# A nanobody against ribosomal protein bS6

Our target was small ribosomal subunit protein bS6, from an unclassified member of candidate division Zixibacteria.

Target sequence: MEQKEVIGGEKLRIYETIFVLDPSLDEHAIQKEIEKVEQLIINHQGRIIKNEKWGMKKFAYPIKKKLQGYYTLVYFEGAGNIPTELERSYELNESCLRYLTVVSEEKGKQPEGEENKEVVKTNASPSE

Starting nanobody, numbered sequentially along the chain: QVQLVETGGGLVQAGGSLRLSCATSGFDLRLAVLGWYRQAPGKERELVASILGRSRIDYADSVKGRFTISRDNAKNTISLEMNSLKPDDTAVYYCNIEPFSPDGEGNWGQGTQVTVSS

Folding the sequences together gives this model.
Amino acid sequence: MEQKEVIGGEKLRIYETIFVLDPSLDEHAIQKEIEKVEQLIINHQGRIIKNEKWGMKKFAYPIKKKLQGYYTLVYFEGAGNIPTELERSYELNESCLRYLTVVSEEKGKQPEGEENKEVVKTNASPSE
Amino acid sequence: QVQLVETGGGLVQAGGSLRLSCATSGFDLRLAVLGWYRQAPGKERELVASILGRSRIDYADSVKGRFTISRDNAKNTISLEMNSLKPDDTAVYYCNIEPFSPDGEGNWGQGTQVTVSS
Repeated sequence: MEQKEVIGGEKLRIYETIFVLDPSLDEHAIQKEIEKVEQLIINHQGRIIKNEKWGMKKFAYPIKKKLQGYYTLVYFEGAGNIPTELERSYELNESCLRYLTVVSEEKGKQPEGEENKEVVKTNASPSE
Repeated sequence: QVQLVETGGGLVQAGGSLRLSCATSGFDLRLAVLGWYRQAPGKERELVASILGRSRIDYADSVKGRFTISRDNAKNTISLEMNSLKPDDTAVYYCNIEPFSPDGEGNWGQGTQVTVSS
């Protein structure tokens, strides 16, 4: 196990956490599980950016005898201890079939001047 | 669109070794469940080994200690090193990728035959 001597002041990073829930959960139970994930992040001084509900997706091989699961992605910003706490929580959660937390490839906010800033639309600018 | 190509199968004597390789394209191997599966004649396809994330690796009990799954993100390959092969390991071996994406679907290769003779 890697040892780390980080005392406060950890750099904030953007993470993506994807978790897959038991397909027998109804919509309210799914929402409660999502809120639990987000609350854990907030309790560790993280900030929720967004979540995306991907819905039911089939597995290539059964997991805990389930043939599919409900996928949700949460983007958040926070310190490096949050992924460890999330994965610990997922391991203890019998409704959580799969999970993956990674550092997001997003490098900051987009310079969103307008939706036509892509290179393919450069001829649309009046005179820049 | 997405292609998976298994190579490295063949005929080997019991106790021997083989290294299977799966060339992939169109996937981010860090954002997927990667696996090797096998199917012997008359049997259902079974999981042999899988990788999820950085370090979550699972093996079937029957191959634990003898087989090693790995990935090379730069070369987009998934490998299975098989040692101490037994006749019961005879099967067609398939690689599979299940991407973690909203629109991605799992994909299977065509398989490569491994035959272990006594």

Every structure and binding outcome here was predicted, and nothing was measured.

## 1. Positions 31 and 105

We began with two changes to the binder: L to R at position 31, in CDR1, and E to G at position 105, in CDR3. L31 rested against the target's V102, while the binder's E105 had no lasting contact.

Predicted affinity improved over the starting design, and this mutant became the template for what followed. R31 formed a salt bridge with the target's E16, and G105 stayed clear. The nanobody shifted, losing a backbone hydrogen bond from its S101 to the target's K57. The new charge pair was a plausible cause, though the changes came together.

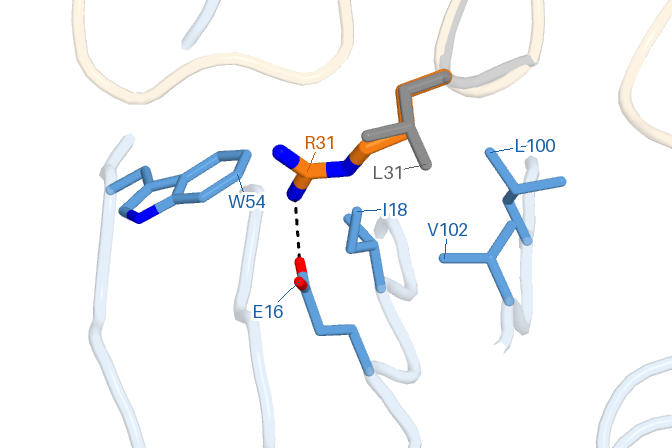
L to R at position 31 near the target's E16 and V102, with the old side chain gray, the new one orange and target residues blue. Here and below, any dashes link polar atoms that lie close in one sampled model; the text follows the consensus of the predictions, so the two can differ.

## 2. Positions 53 and 104

Next came G to N at position 53, in CDR2, and G to E at position 104, in CDR3. These glycines grazed the target's L100 and K57, respectively.

Against the template, the prediction came out far worse, with no reliable binding arrangement. Glycine fits tight spaces and unusual turns, so either loop may have needed it.

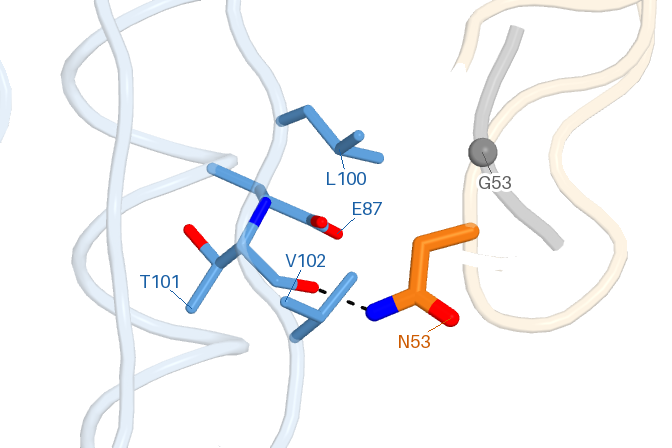
G to N at position 53, with the target's E87, L100 and V102.

## 3. Positions 100 and 101

This mutant carried F to I at position 100 and S to D at position 101, both in CDR3. The F100 ring lay against the target's I18, Y71, R98 and L100, and S101 brushed its W54 and K57.

Predicted affinity went down sharply, and the complex could not be modelled with confidence. Isoleucine may have been too small for the ring's place, or aspartate's charge may have been costly beside a largely hydrophobic patch.

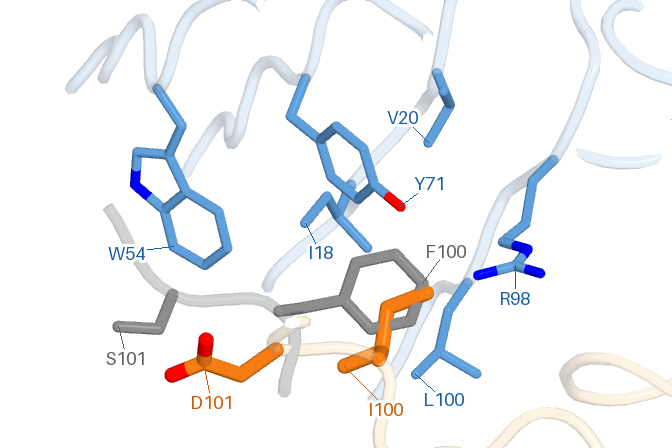
F to I at position 100 and S to D at position 101, with the target's I18, W54, Y71, R98 and L100.

## 4. Positions 56 and 59

Over in CDR2, we had R to H at position 56 and Y to K at position 59. R56 hydrogen-bonded to the backbone of the target's Y99 and leaned on Y99 and T122. The binder's Y59 made no regular contact.

Modelled affinity was roughly retained, and the template stayed. Despite a shift in position, H56 still lay against Y99 and hydrogen-bonded to it, while K59 remained free. Histidine apparently could do much of arginine's job here.

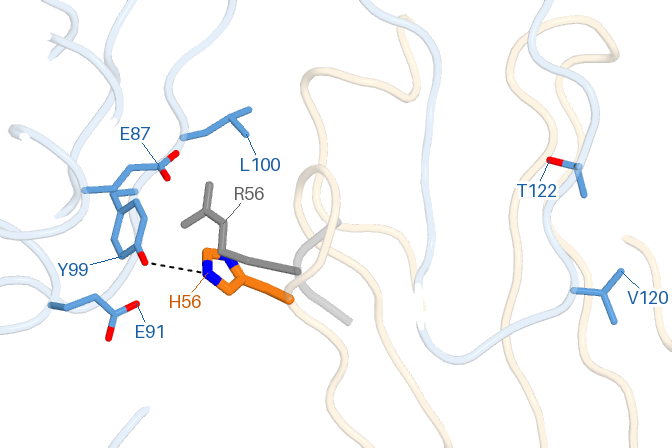
R to H at position 56, with the target's Y99 and T122.

## 5. Positions 55 and 59

Staying in CDR2, the changes were S to M at position 55 and Y to M at position 59. Neither old residue consistently touched the target.

The comparison with the template predicted better binding, so both changes were carried forward. The nanobody settled differently, yet neither methionine found a steady partner. The contacts did not explain this gain.

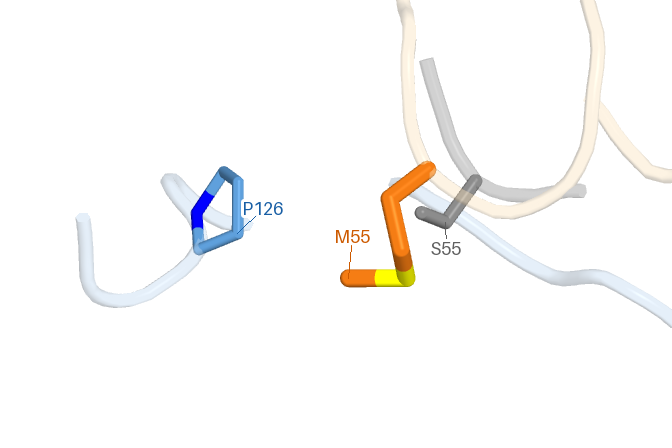
S to M at position 55, with the target's P126.

## 6. Positions 56 and 96

Then came R to P at position 56 and, in CDR3, N to G at position 96. R56 held the target's Y99 through packing and a hydrogen bond, and N96 skimmed the target's A60.

Predicted affinity fell steeply, and no trustworthy complex emerged. Proline cannot donate a hydrogen bond and constrains the backbone, while glycine might have loosened the base of CDR3. Either could have been responsible.

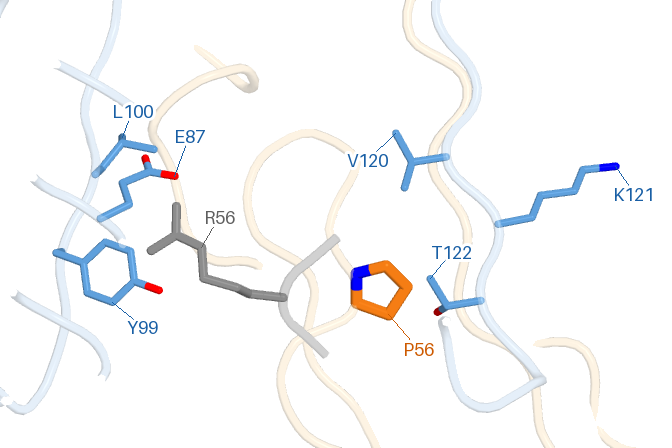
R to P at position 56, overlaid on the template complex near the target's Y99 and T122.

## 7. Position 56

Here we had a single change, R to M at position 56, replacing the side chain that lay along the target's Y99 and bonded to its backbone.

Computed affinity diminished relative to the template. M56 kept no stable contact, and the binder's W108 came away from the target's A60. Recall that histidine had kept a hydrogen bond here. Methionine's side chain cannot donate one, which suggested that length and hydrophobicity were not enough.

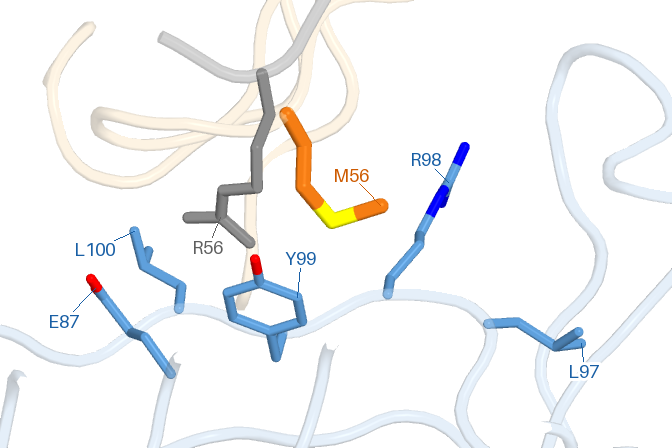
R to M at position 56, with the target's R98, Y99 and L100.

## 8. Positions 31 and 55

Two starting residues returned, with R to L at position 31 and M to S at position 55. R31 had been paired with the target's E16, and M55 had no regular partner.

Set beside the template, this mutant was predicted to bind worse. The nanobody moved, L31 went back to the target's V102, and S55 stayed out of contact. The missing salt bridge was the likelier cause, although it was not tested alone.

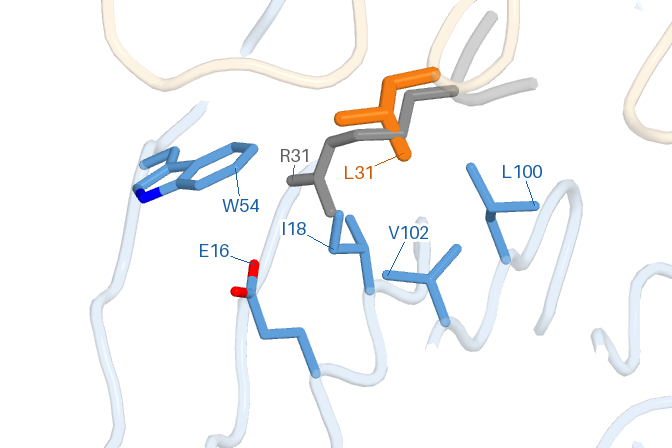
R to L at position 31, with the target's E16, L100 and V102.

## 9. Position 106

The next change was G to S at position 106, a CDR3 residue with no persistent target contact.

Predicted affinity went up, and this mutant became the template. S106 only brushed the target's A60, but the binder's S50 now nestled against the target's Y61. Serine is less flexible than glycine, so it may have steadied the loop and helped seat the neighbouring surface.

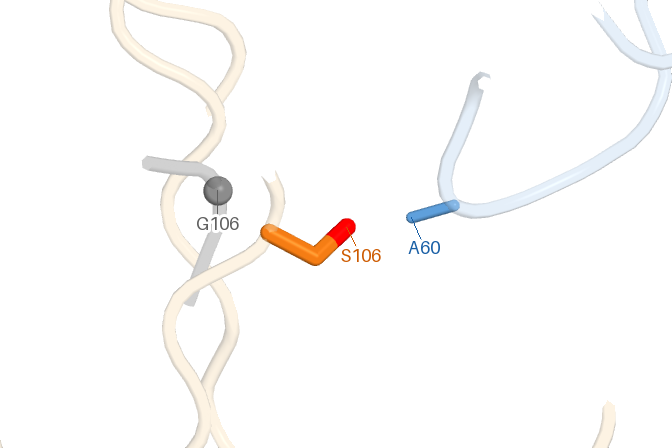
G to S at position 106, with the target's A60.

## 10. Positions 101 and 104

Also in CDR3, we had S to K at position 101 and G to H at position 104. Both old residues lightly touched the target's K57, and S101 also grazed its W54.

Expected affinity was greatly diminished. Yet the binder's K101, H104 and P99 all gained backbone hydrogen bonds with K57. Look at what was lost: the binder's Y37, S50 and F100 no longer packed against the target's A60, Y61 and R98, respectively. The loop seemed to have gained its bonds at the expense of the wider fit.

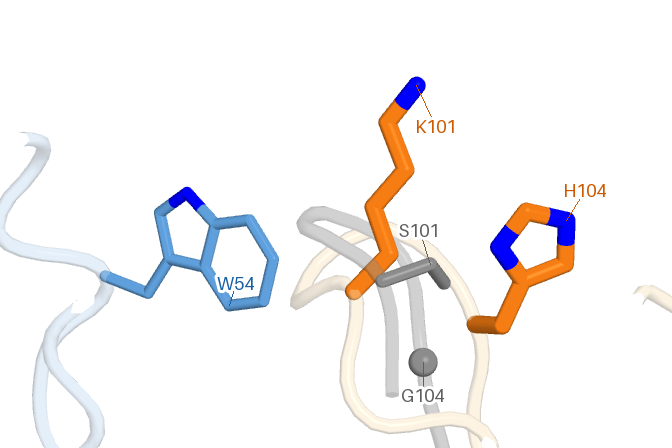
S to K at position 101 and G to H at position 104, with the target's W54.

## 11. Positions 31 and 53

This mutant combined R to K at position 31 with G to Y at position 53. R31 paired with the target's E16 and by now lay across its L100 and V102. G53 just reached that same L100.

The prediction was far worse than the template's, with no dependable placement. Lysine kept the charge, though not arginine's flat, hydrogen-bonding tip. Both mutants replacing G53 had now fared badly, hinting at a lack of room, but each carried a second change.

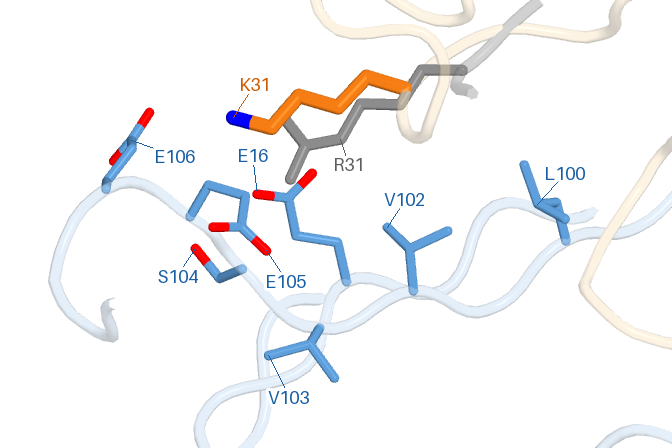
R to K at position 31, with the target's E16, L100 and V102.

## 12. Positions 31 and 102

Next were R to L at position 31 and, in CDR3, P to R at position 102. R31 engaged the target's E16, L100 and V102. P102 sat against the target's W54 and made a backbone hydrogen bond with K57.

Predicted affinity dropped. R102 preserved proline's contacts, and the binder's S101 and G104 added backbone bonds to K57. But L31 held only V102, and the binder's S50 and D58 lost their contacts with the target's Y61. Again, extra bonds to K57 apparently could not offset losses elsewhere.

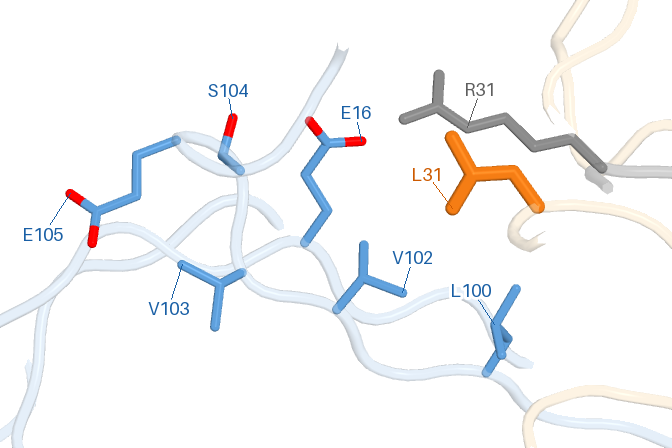
R to L at position 31, with the target's E16, L100 and V102.

## 13. Positions 54 and 55

Back in CDR2 came R to A at position 54 and M to S at position 55. R54 made glancing contact with E115, E118 and V120 in the target's tail, and M55 had no steady partner.

Modelled affinity held about level, and the template was kept. Neither new residue engaged the target, and the binder's S50 and D58 let go of the target's Y61. So those contacts looked dispensable, as did M55, which pointed further toward R31 as the explanation for mutant 8.

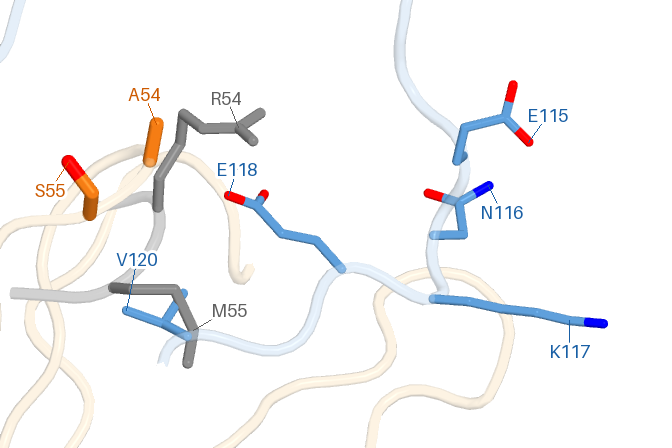
R to A at position 54 and M to S at position 55, with the target's E115, E118 and V120.

## 14. Position 54

Now R to H at position 54 came alone, replacing the arginine that skimmed the target's E115, E118 and V120.

The prediction was about equivalent to the template's, which stayed in place. H54 found no lasting contact, the nanobody shifted, and its W108 left the target's A60. Arginine's charge seemed to have added little, despite the nearby glutamates.

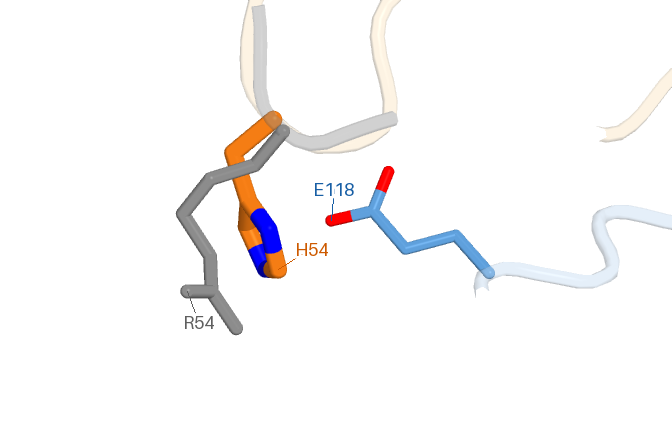
R to H at position 54, with the target's E118.

## 15. Position 54

With R to N at position 54, a small, neutral amide replaced that same light touch on the target's tail.

Predicted affinity stayed much the same, and so did the template. N54 had no regular partner. Alanine, histidine and asparagine had all been tolerated, probably because the tail offered little grip.

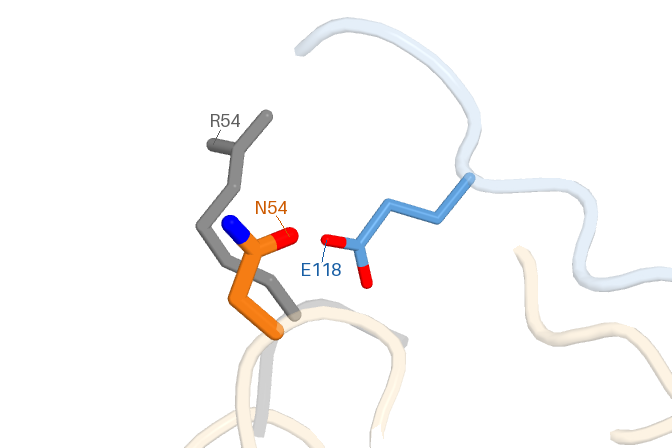
R to N at position 54, with the target's E118.

## 16. Positions 33 and 102

Here the changes were V to I at position 33, in CDR1, and P to W at position 102. V33 pressed against the target's R98, while P102 met its W54 and K57.

Computed affinity was much reduced. W102 spread over the target's W54, K57 and Y71 and made a backbone bond with A60. The nanobody shifted, bringing its R30 against the target's E105 and its F100 against the target's Y99. However, I33 only grazed R98, framework Y37 lost A60 and Y61, and framework L47 lost Y61. The added bulk may have levered the framework away.

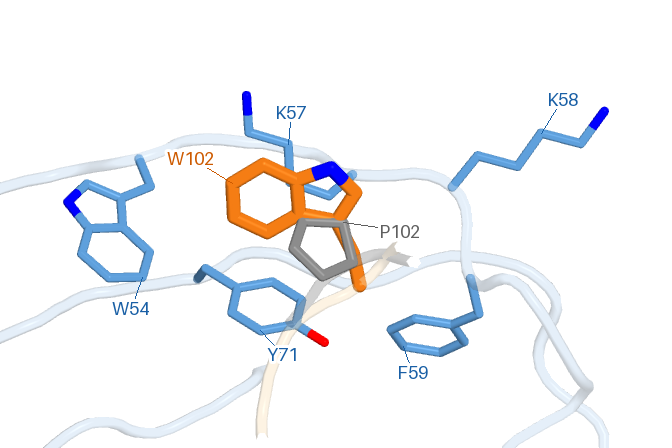
P to W at position 102, with the target's W54, K57 and Y71.

## 17. Positions 31 and 101

This mutant paired R to L at position 31 with S to D at position 101. R31 reached the target's E16, L100 and V102, and S101 brushed its W54 and K57.

Binding was predicted to be far worse than the template's, and no convincing complex appeared. Other L31 mutants had still docked, whereas neither D101 mutant did. That cast suspicion on aspartate, without isolating it.

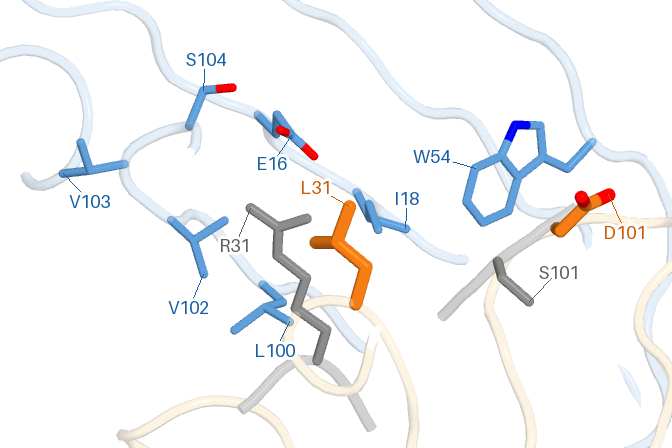
R to L at position 31 and S to D at position 101, with the target's E16, W54 and V102.

## 18. Positions 32 and 98

We then had A to V at position 32, in CDR1, and E to D at position 98, in CDR3. A32 lightly touched the target's L100. E98 lay against the target's F59 and A60, hydrogen-bonded to the A60 backbone and formed a salt bridge with the target's R98.

Predicted affinity plunged, leaving no credible arrangement. Aspartate kept the charge but may have been too short to reach both partners, or valine may have crowded CDR1.

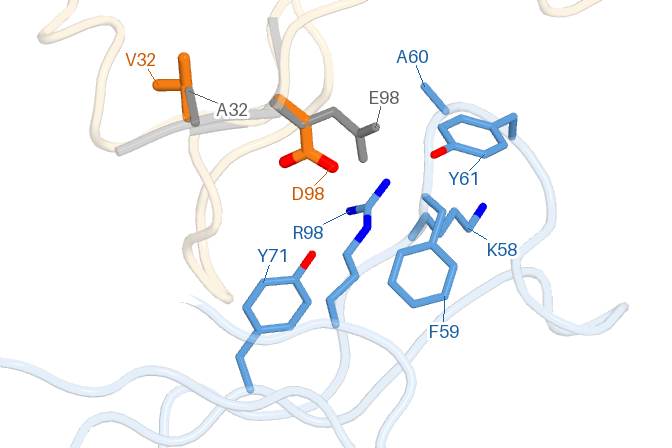
E to D at position 98 and A to V at position 32, overlaid on the template complex with the target's F59, A60 and R98.

## Where we ended up

The best design was mutant 9, carrying R31, M55, M59, G105 and S106. It was predicted to bind far better than the starting nanobody, with a confidently modelled interface.

Final sequence: QVQLVETGGGLVQAGGSLRLSCATSGFDLRRAVLGWYRQAPGKERELVASILGRMRIDMADSVKGRFTISRDNAKNTISLEMNSLKPDDTAVYYCNIEPFSPDGGSNWGQGTQVTVSS

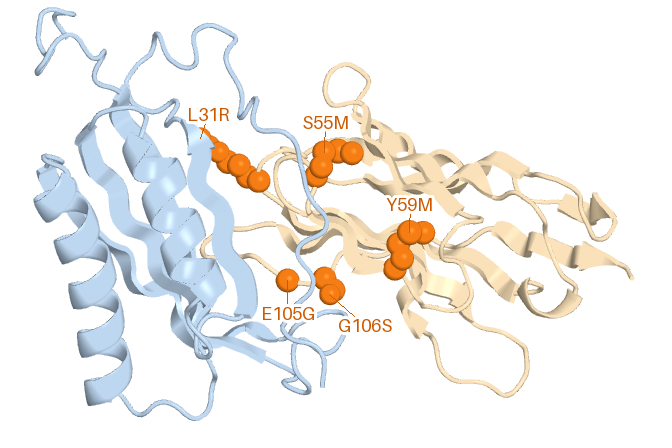
The final complex, with the target pale blue, the binder pale orange and side chains that differ from the start as orange spheres.

So what did this target want? The predictions favored arginine at binder position 31, pairing with the target's E16 and covering L100 and V102. They favored a hydrogen-bonding side chain at 56, arginine or histidine, against the target's Y99, and serine over glycine at 106.

They also favored keeping the core, though its residues were only ever changed in pairs. That meant the binder's E98 reaching the target's A60 and R98, the aromatic F100 over I18, Y71, R98 and L100, V33 against R98, and the compact P102 beside W54. Framework Y37 and L47, never changed, rested against the target's Y61.

Position 54 was tolerant, and 55 and 59 made no steady contact. What the predictions disfavored was methionine at 56 and, less certainly, larger residues at 32, 53, 101 and 104, or gaining bonds to the target's K57 at the cost of packing elsewhere.